Client: What surface of the target does this minibinder cover?

Consultant: A patch of strands and loops on a bacterial quercetin dioxygenase-like cupin family protein, including a loop near its N-terminus and its C-terminal tail. All structures and effects here are computed rather than measured, and come from comparing predicted interfaces.

Client: The target is: MVKPADLNKEEHVLNMGWGKIAWLYGEEIDADGQMTFGMVYINAGEENGRHVHPNCEEIIYVLSGECDHSLGDEMFHLKPGMALRIPQGVPHHAKVTGWEPCRMIIAYSAVDRQTIGE

The starting binder is: SKKSLEEIIKELLKALEKMKKDPNKDPEKFYRDAGKILKDAAKKGAKFSSLSDSELERMEKVLRGGGGKKVKIINDPKDPNRPGIVTNNMQ

Structure prediction before any mutation:
Amino acid sequence: MVKPADLNKEEHVLNMGWGKIAWLYGEEIDADGQMTFGMVYINAGEENGRHVHPNCEEIIYVLSGECDHSLGDEMFHLKPGMALRIPQGVPHHAKVTGWEPCRMIIAYSAVDRQTIGE
Amino acid sequence: SKKSLEEIIKELLKALEKMKKDPNKDPEKFYRDAGKILKDAAKKGAKFSSLSDSELERMEKVLRGGGGKKVKIINDPKDPNRPGIVTNNMQ
């Protein structure tokens, strides 16, 4: 059964040292889907861990704040309204160097999204 | 020198206890530290591809203590001698 997700009521919020992730859809919520969807919040001056997704690609979309986002050996500065596609198997991470936190929508092409940290 | 499975499990348990005692409880840091433990063991001769399913499960059970329900130890597809930890408890 599928029902609307509510960020304020989701029990799948993960607290990280650098911020937090809300998993709105994915295998633990609806295993019949084909995608994972969530929101990530990176604190001002923080960065998440560099990682790779071995079984899916990812699209991020910046809602607010800014970040420097790695993609393999490349680095992109992302602002609200910008999106970045992260191909399967490419290491990446986001660093927030400004005074405001960065919020991003994150979408993956697998319901059983896998992550390997560096 | 080659680390034994028992030594690796002991190191993973120590990392898990460190995370549980940390007031900020950061599961991503735990999985990064655990991944480093496995990579260091592989550099010292451990061969994760030759472990039985029960041996892998012993390590994966410890790793599930970090909050991930679907935790697996795999080799990097681009480097068969570099183990990694697949988890849903990271971005």

The first step is p.Ile73Val, at a first-strand position with no steady target contact. What happens?

Consultant: The modelled interaction gets weaker, and the binder has no reliable placement. The contacts don't explain why. The start remains the running best, which each step builds on and only a gain replaces.

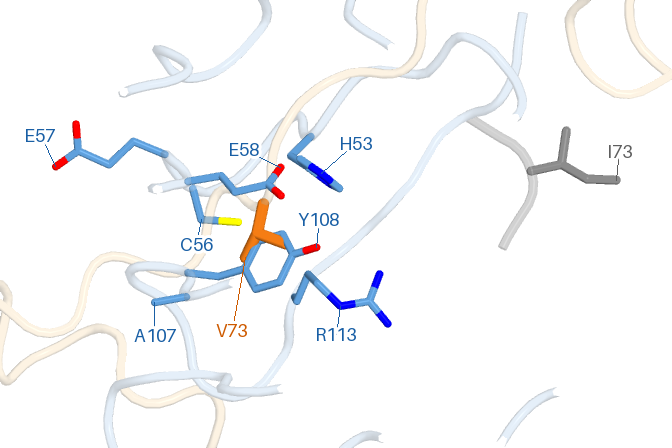
Binder p.Ile73Val overlaid on the earlier pose near target Glu58, Tyr108 and Arg113, with the old side chain gray, the new orange and the target's residues blue. Here and below, any dashes link polar atoms that lie close in one sampled model; only those that persist from model to model count as bonds in the text.

Client: And p.Leu13Lys, in the first helix? Leu13 also lacks a steady contact.

Consultant: A large predicted gain, which is carried forward. Lys13 makes no lasting contact either, so the effect is probably indirect. Binder Pro27 now reaches target Leu14, while binder Asp26 loses packing against target Gly17, and binder Gln91 a backbone hydrogen bond to target Tyr108.

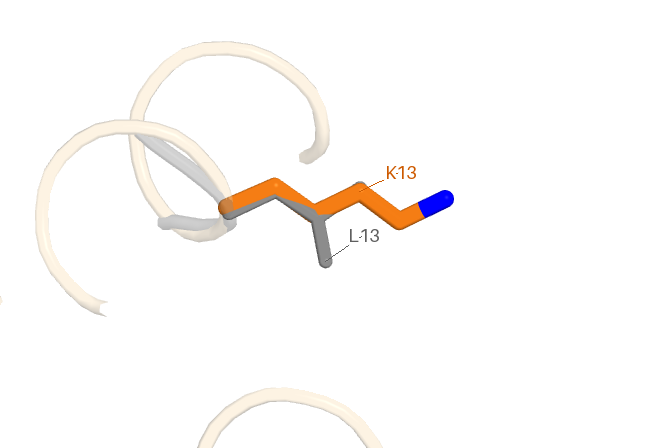
Binder p.Leu13Lys, with no target residue near enough to draw.

Client: What about p.Arg32Glu/p.Asn88Asp? Arg32, in the second helix, rests against target Gly49. Loop residue Asn88 hydrogen-bonds to target Glu28 and has a backbone bond with target Arg113.

Consultant: The modelled interface deteriorates sharply, leaving no dependable pose. Asp88 may repel target Glu28, but either substitution could be responsible.

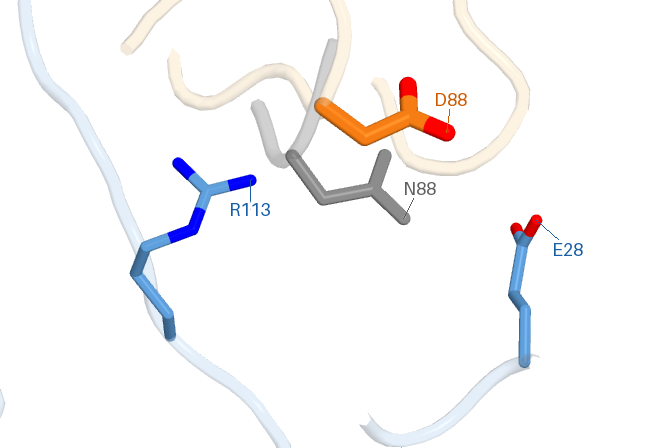
Binder p.Asn88Asp beside target Glu28 and Arg113.

Client: Next is p.Gln91Phe. The binder's terminal glutamine touches target Ile21 and His51, hydrogen-bonds to Asn48, and makes backbone bonds with Arg113 and Thr115.

Consultant: That is less likely to bind, by the model. Phe91 contacts target Trp18, Ile21, Trp23, Val40, Asn48 and Ile106, and its backbone bonds move to His53 and Tyr108. The added hydrophobic packing apparently cannot replace glutamine's polar network.

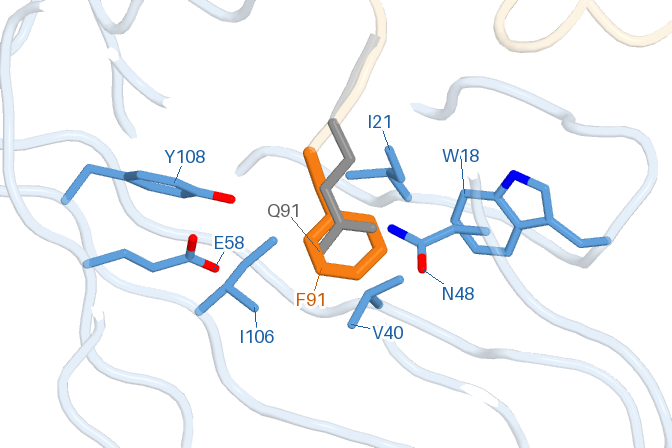
Binder p.Gln91Phe among target Trp18, Ile21, Val40, Asn48 and Ile106.

Client: And p.Val86Ile? Val86, in the second strand, lies against target Gln114 and Ile116.

Consultant: The prediction is essentially unchanged, so valine stays. Isoleucine keeps both partners, suggesting its extra carbon fits but adds little.

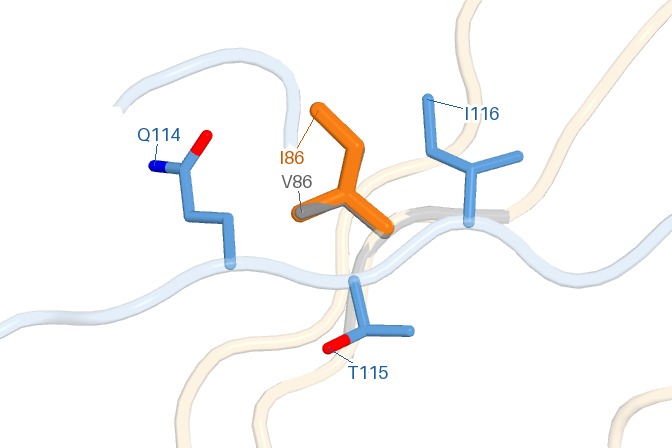
Binder p.Val86Ile alongside target Gln114, Thr115 and Ile116.

Client: How does p.Phe48Tyr/p.Lys70Asn fare? Both sit in loops; Phe48 has no steady partner, and Lys70 forms a salt bridge with target Glu27.

Consultant: The modelled interaction gets much weaker. Tyr48 gains no contact, Asn70 offers target Glu27 only a hydrogen bond, and binder Pro27 loses target Leu14. Losing the charge pair is a plausible cause, though not isolated.

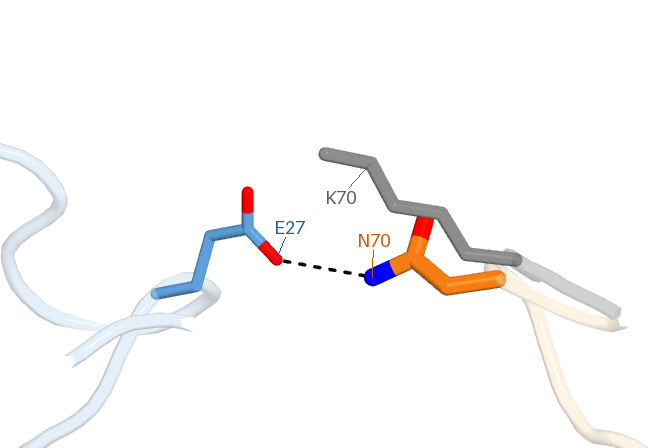
Binder p.Lys70Asn with target Glu27.

Client: What of p.Pro27Ile? This second-helix proline nestles against target Leu14 and Met16.

Consultant: A predicted loss. Isoleucine only grazes target Leu14, Asn15 and Met16. Proline's compact, rigid ring probably fits this hydrophobic patch better.

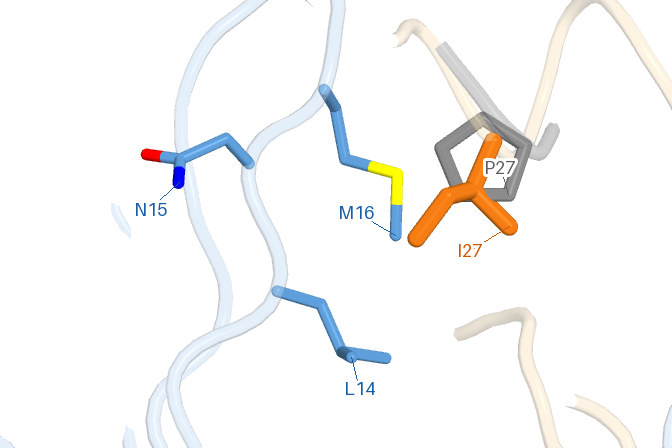
Binder p.Pro27Ile near target Leu14, Asn15 and Met16.

Client: Then p.Arg32Asn/p.Glu55Asp? Arg32 touches target Gly49, while Glu55, in the third helix, has no steady contact.

Consultant: The modelled interface improves, and both join the running best. Asn32 brushes target Gly117 and Glu118, and Asp55 finds no partner. This step alone cannot divide the credit.

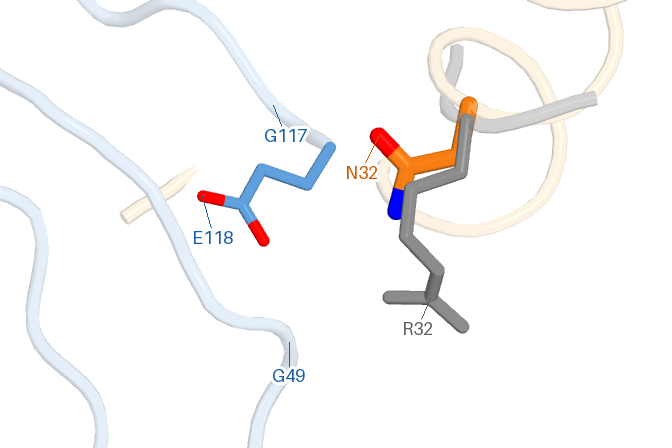
Binder p.Arg32Asn with target Gly49, Gly117 and Glu118.

Client: And p.Asp26Ile? This loop aspartate lies against target Met16 and hydrogen-bonds to the backbone of Gly17.

Consultant: By the model, it is far less likely to bind. Isoleucine still touches target Met16, but binder Pro27 no longer does. The hydrogen bond, which a hydrocarbon side chain cannot make, probably positioned this loop.

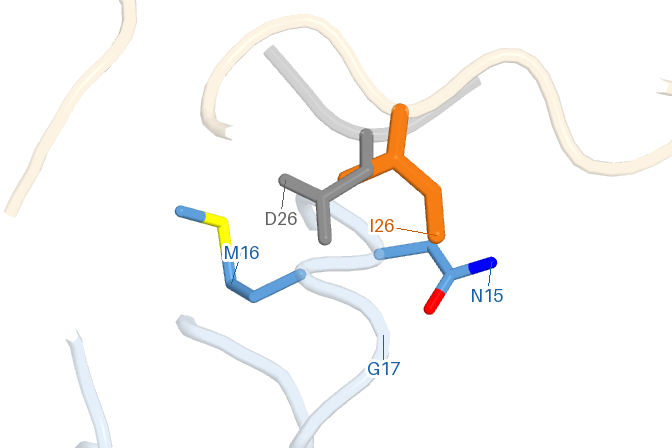
Binder p.Asp26Ile beside target Asn15, Met16 and Gly17.

Client: What does p.Asn89Val do? Asn89, in the binder's tail, only skims target Leu14.

Consultant: The modelled interaction gets weaker. Valine has just glancing contact with target Leu14 and Met16, which leaves the loss unexplained.

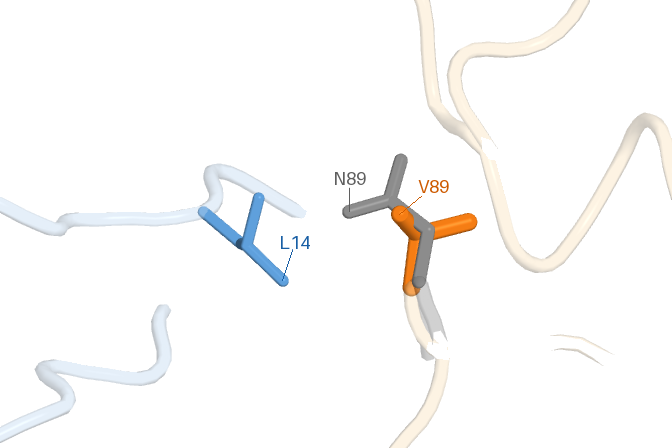
Binder p.Asn89Val near target Leu14.

Client: Back to the valine against target Gln114 and Ile116: what about p.Val86Lys?

Consultant: The predicted loss is large, and no trustworthy pose emerges. A long, charged side chain probably suits target Ile116 poorly, whereas valine and isoleucine both offer it a nonpolar surface.

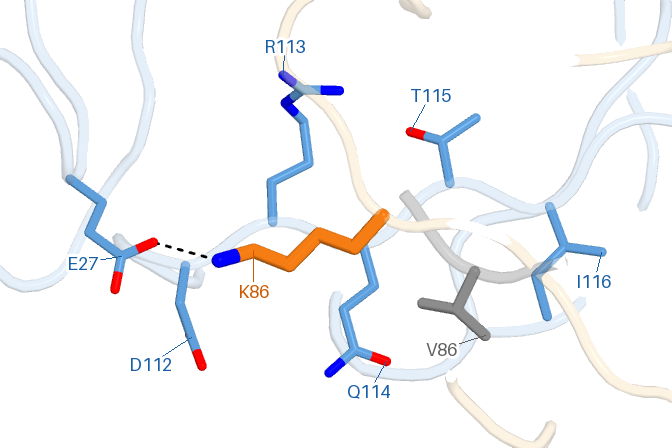
Binder p.Val86Lys with target Glu27, Arg113, Gln114 and Ile116.

Client: And p.Asp26Glu, at the aspartate that meets target Met16 and Gly17?

Consultant: The modelled interface deteriorates greatly. Glutamate keeps the bond to target Gly17 and lies against it, but neither it nor binder Pro27 packs against target Met16. With the isoleucine result, this suggests that length matters as well as polarity.

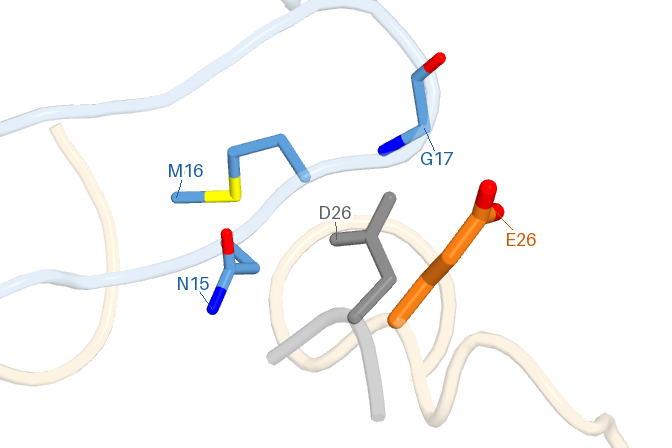
Binder p.Asp26Glu beside target Asn15, Met16 and Gly17.

Client: Next is p.Glu28Leu. The binder's Glu28, in the second helix, touches target Trp18 and hydrogen-bonds to both it and the backbone of Gly49.

Consultant: That is much less likely to bind, by the model, which cannot place the binder with confidence. Leucine's side chain can accept neither hydrogen bond, the likely reason.

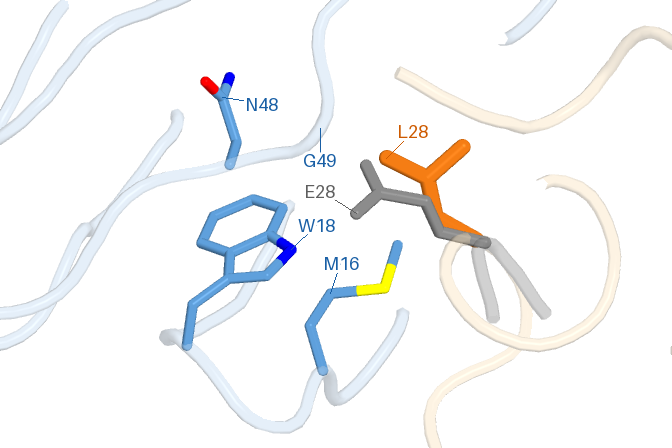
Binder p.Glu28Leu among target Met16, Trp18, Asn48 and Gly49.

Client: How about p.Asn75Leu/p.Asn89Gln? Asn75, in the first strand, has no steady contact, and Asn89 skims target Leu14.

Consultant: The modelled interaction holds about level, and neither is kept. Leu75 finds no partner and Gln89 merely brushes target Leu14 and Met16, so neither seems to add much.

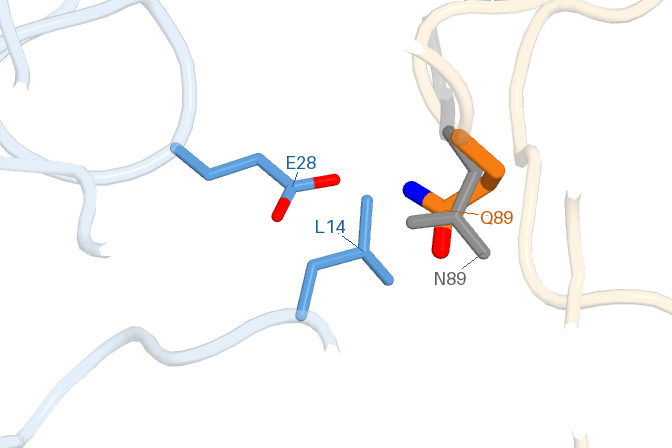
Binder p.Asn89Gln near target Leu14 and Glu28.

Client: And p.Gly84Leu, at a second-strand glycine with no steady contact?

Consultant: The modelled interaction gets stronger, making this the running best. Leu84 settles against target Ile116, probably extending the hydrophobic contact that binder Val86 makes there.

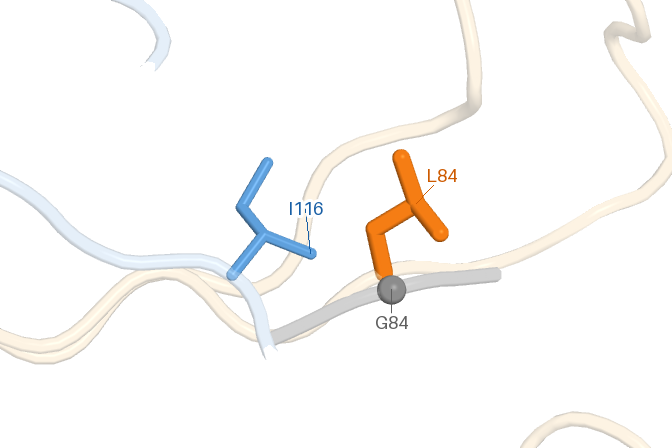
Binder p.Gly84Leu with target Ile116.

Client: What does the reversal p.Asn32Arg do? Asn32 lightly touches target Gly117 and Glu118.

Consultant: It brings a predicted loss, so asparagine stays. Arginine just grazes target Gly49 and Glu118. This isolates position 32 and suggests Asn32 contributed to the earlier gain, though such faint contacts don't show how.

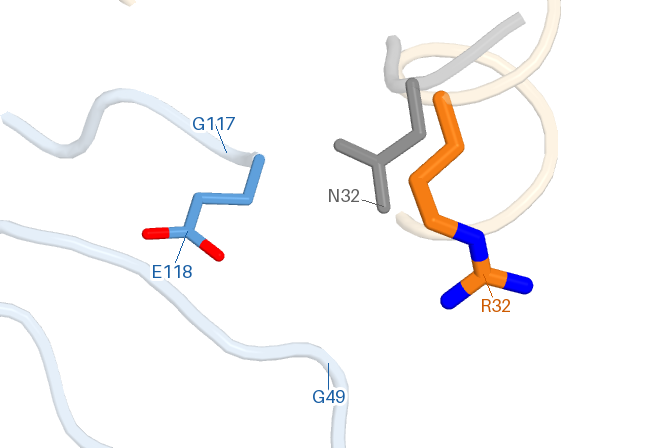
Binder p.Asn32Arg with target Gly49, Gly117 and Glu118.

Client: Then p.Asn24Glu/p.Glu28Gln? Loop residue Asn24 now rests on target Met16, and binder Glu28 bonds to target Trp18 and Gly49.

Consultant: The modelled interface deteriorates severely. Glu24 only skims target Asn15 and Gly17, while Gln28 lies against target Met16 without either hydrogen bond. That fits a need for a carboxylate at binder position 28, but Glu24 may share the blame.

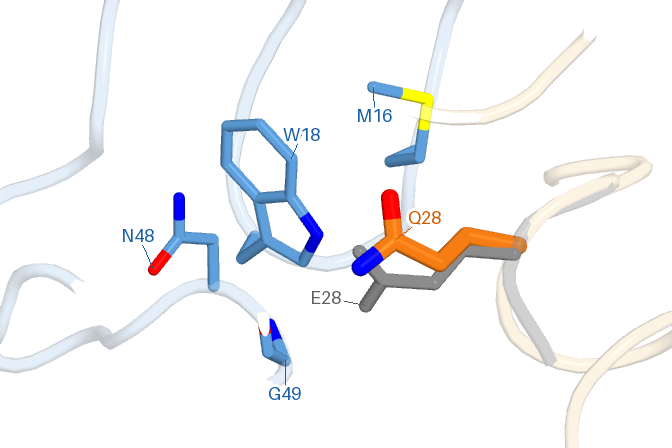
Binder p.Glu28Gln among target Met16, Trp18, Asn48 and Gly49.

Client: And p.Gln91Val? Gln91 currently touches target Ile21, Val40 and His51, and bonds with Asn48, Arg113 and Thr115.

Consultant: A large predicted loss. Valine holds no steady contact, binder Asn88 loses its bond to target Glu28, and binder Met90 leaves target Gly117. Glutamine's reach and amide seem to anchor the binder's tail.

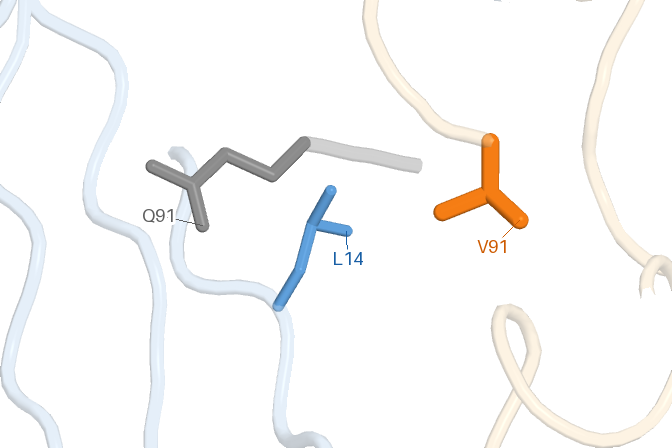
Binder p.Gln91Val near target Leu14, with the old binder overlaid on the new pose.

Client: Which design is best overall?

Consultant: The one carrying p.Leu13Lys/p.Arg32Asn/p.Glu55Asp/p.Gly84Leu. Its interface is confidently predicted, and it is far more likely to bind than the start, by the model.

Its sequence is: SKKSLEEIIKELKKALEKMKKDPNKDPEKFYNDAGKILKDAAKKGAKFSSLSDSDLERMEKVLRGGGGKKVKIINDPKDPNRPLIVTNNMQ

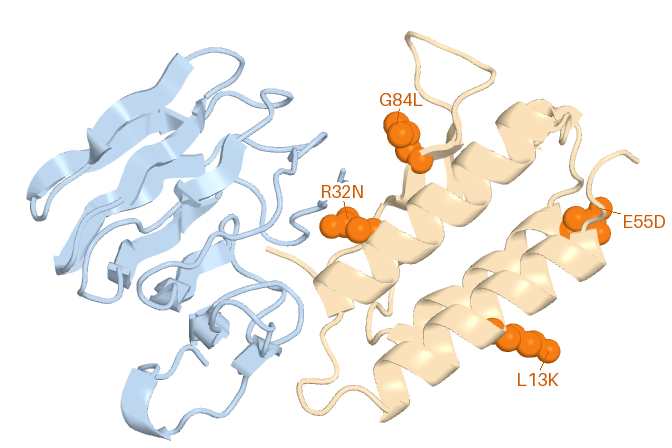
The whole final complex, with the target pale blue, the binder pale orange and side chains that differ from the start as orange spheres.

Client: So what does this target want from a binder?

Consultant: The predictions favor two main contact regions. In one, binder Asp26 and Glu28 place carboxylates at target Gly17, Trp18 and Gly49, while a compact Pro27 covers target Leu14 and Met16. In the other, nonpolar binder Leu84 and Val86 cover target Ile116, binder Thr87 pairs backbones with target Thr115, and the long, polar Gln91 reaches target Asn48.

They also favor binder Lys13 and Asn32, for reasons the contacts leave unclear. Binder Lys70 opposite target Glu27 and a neutral Asn88 opposite target Glu28 look worth keeping, though that evidence comes from paired substitutions. By the model, avoid lysine at binder position 86, a longer side chain at 26, and trading the hydrogen bonds at 26, 28 or 91 for hydrophobic side chains.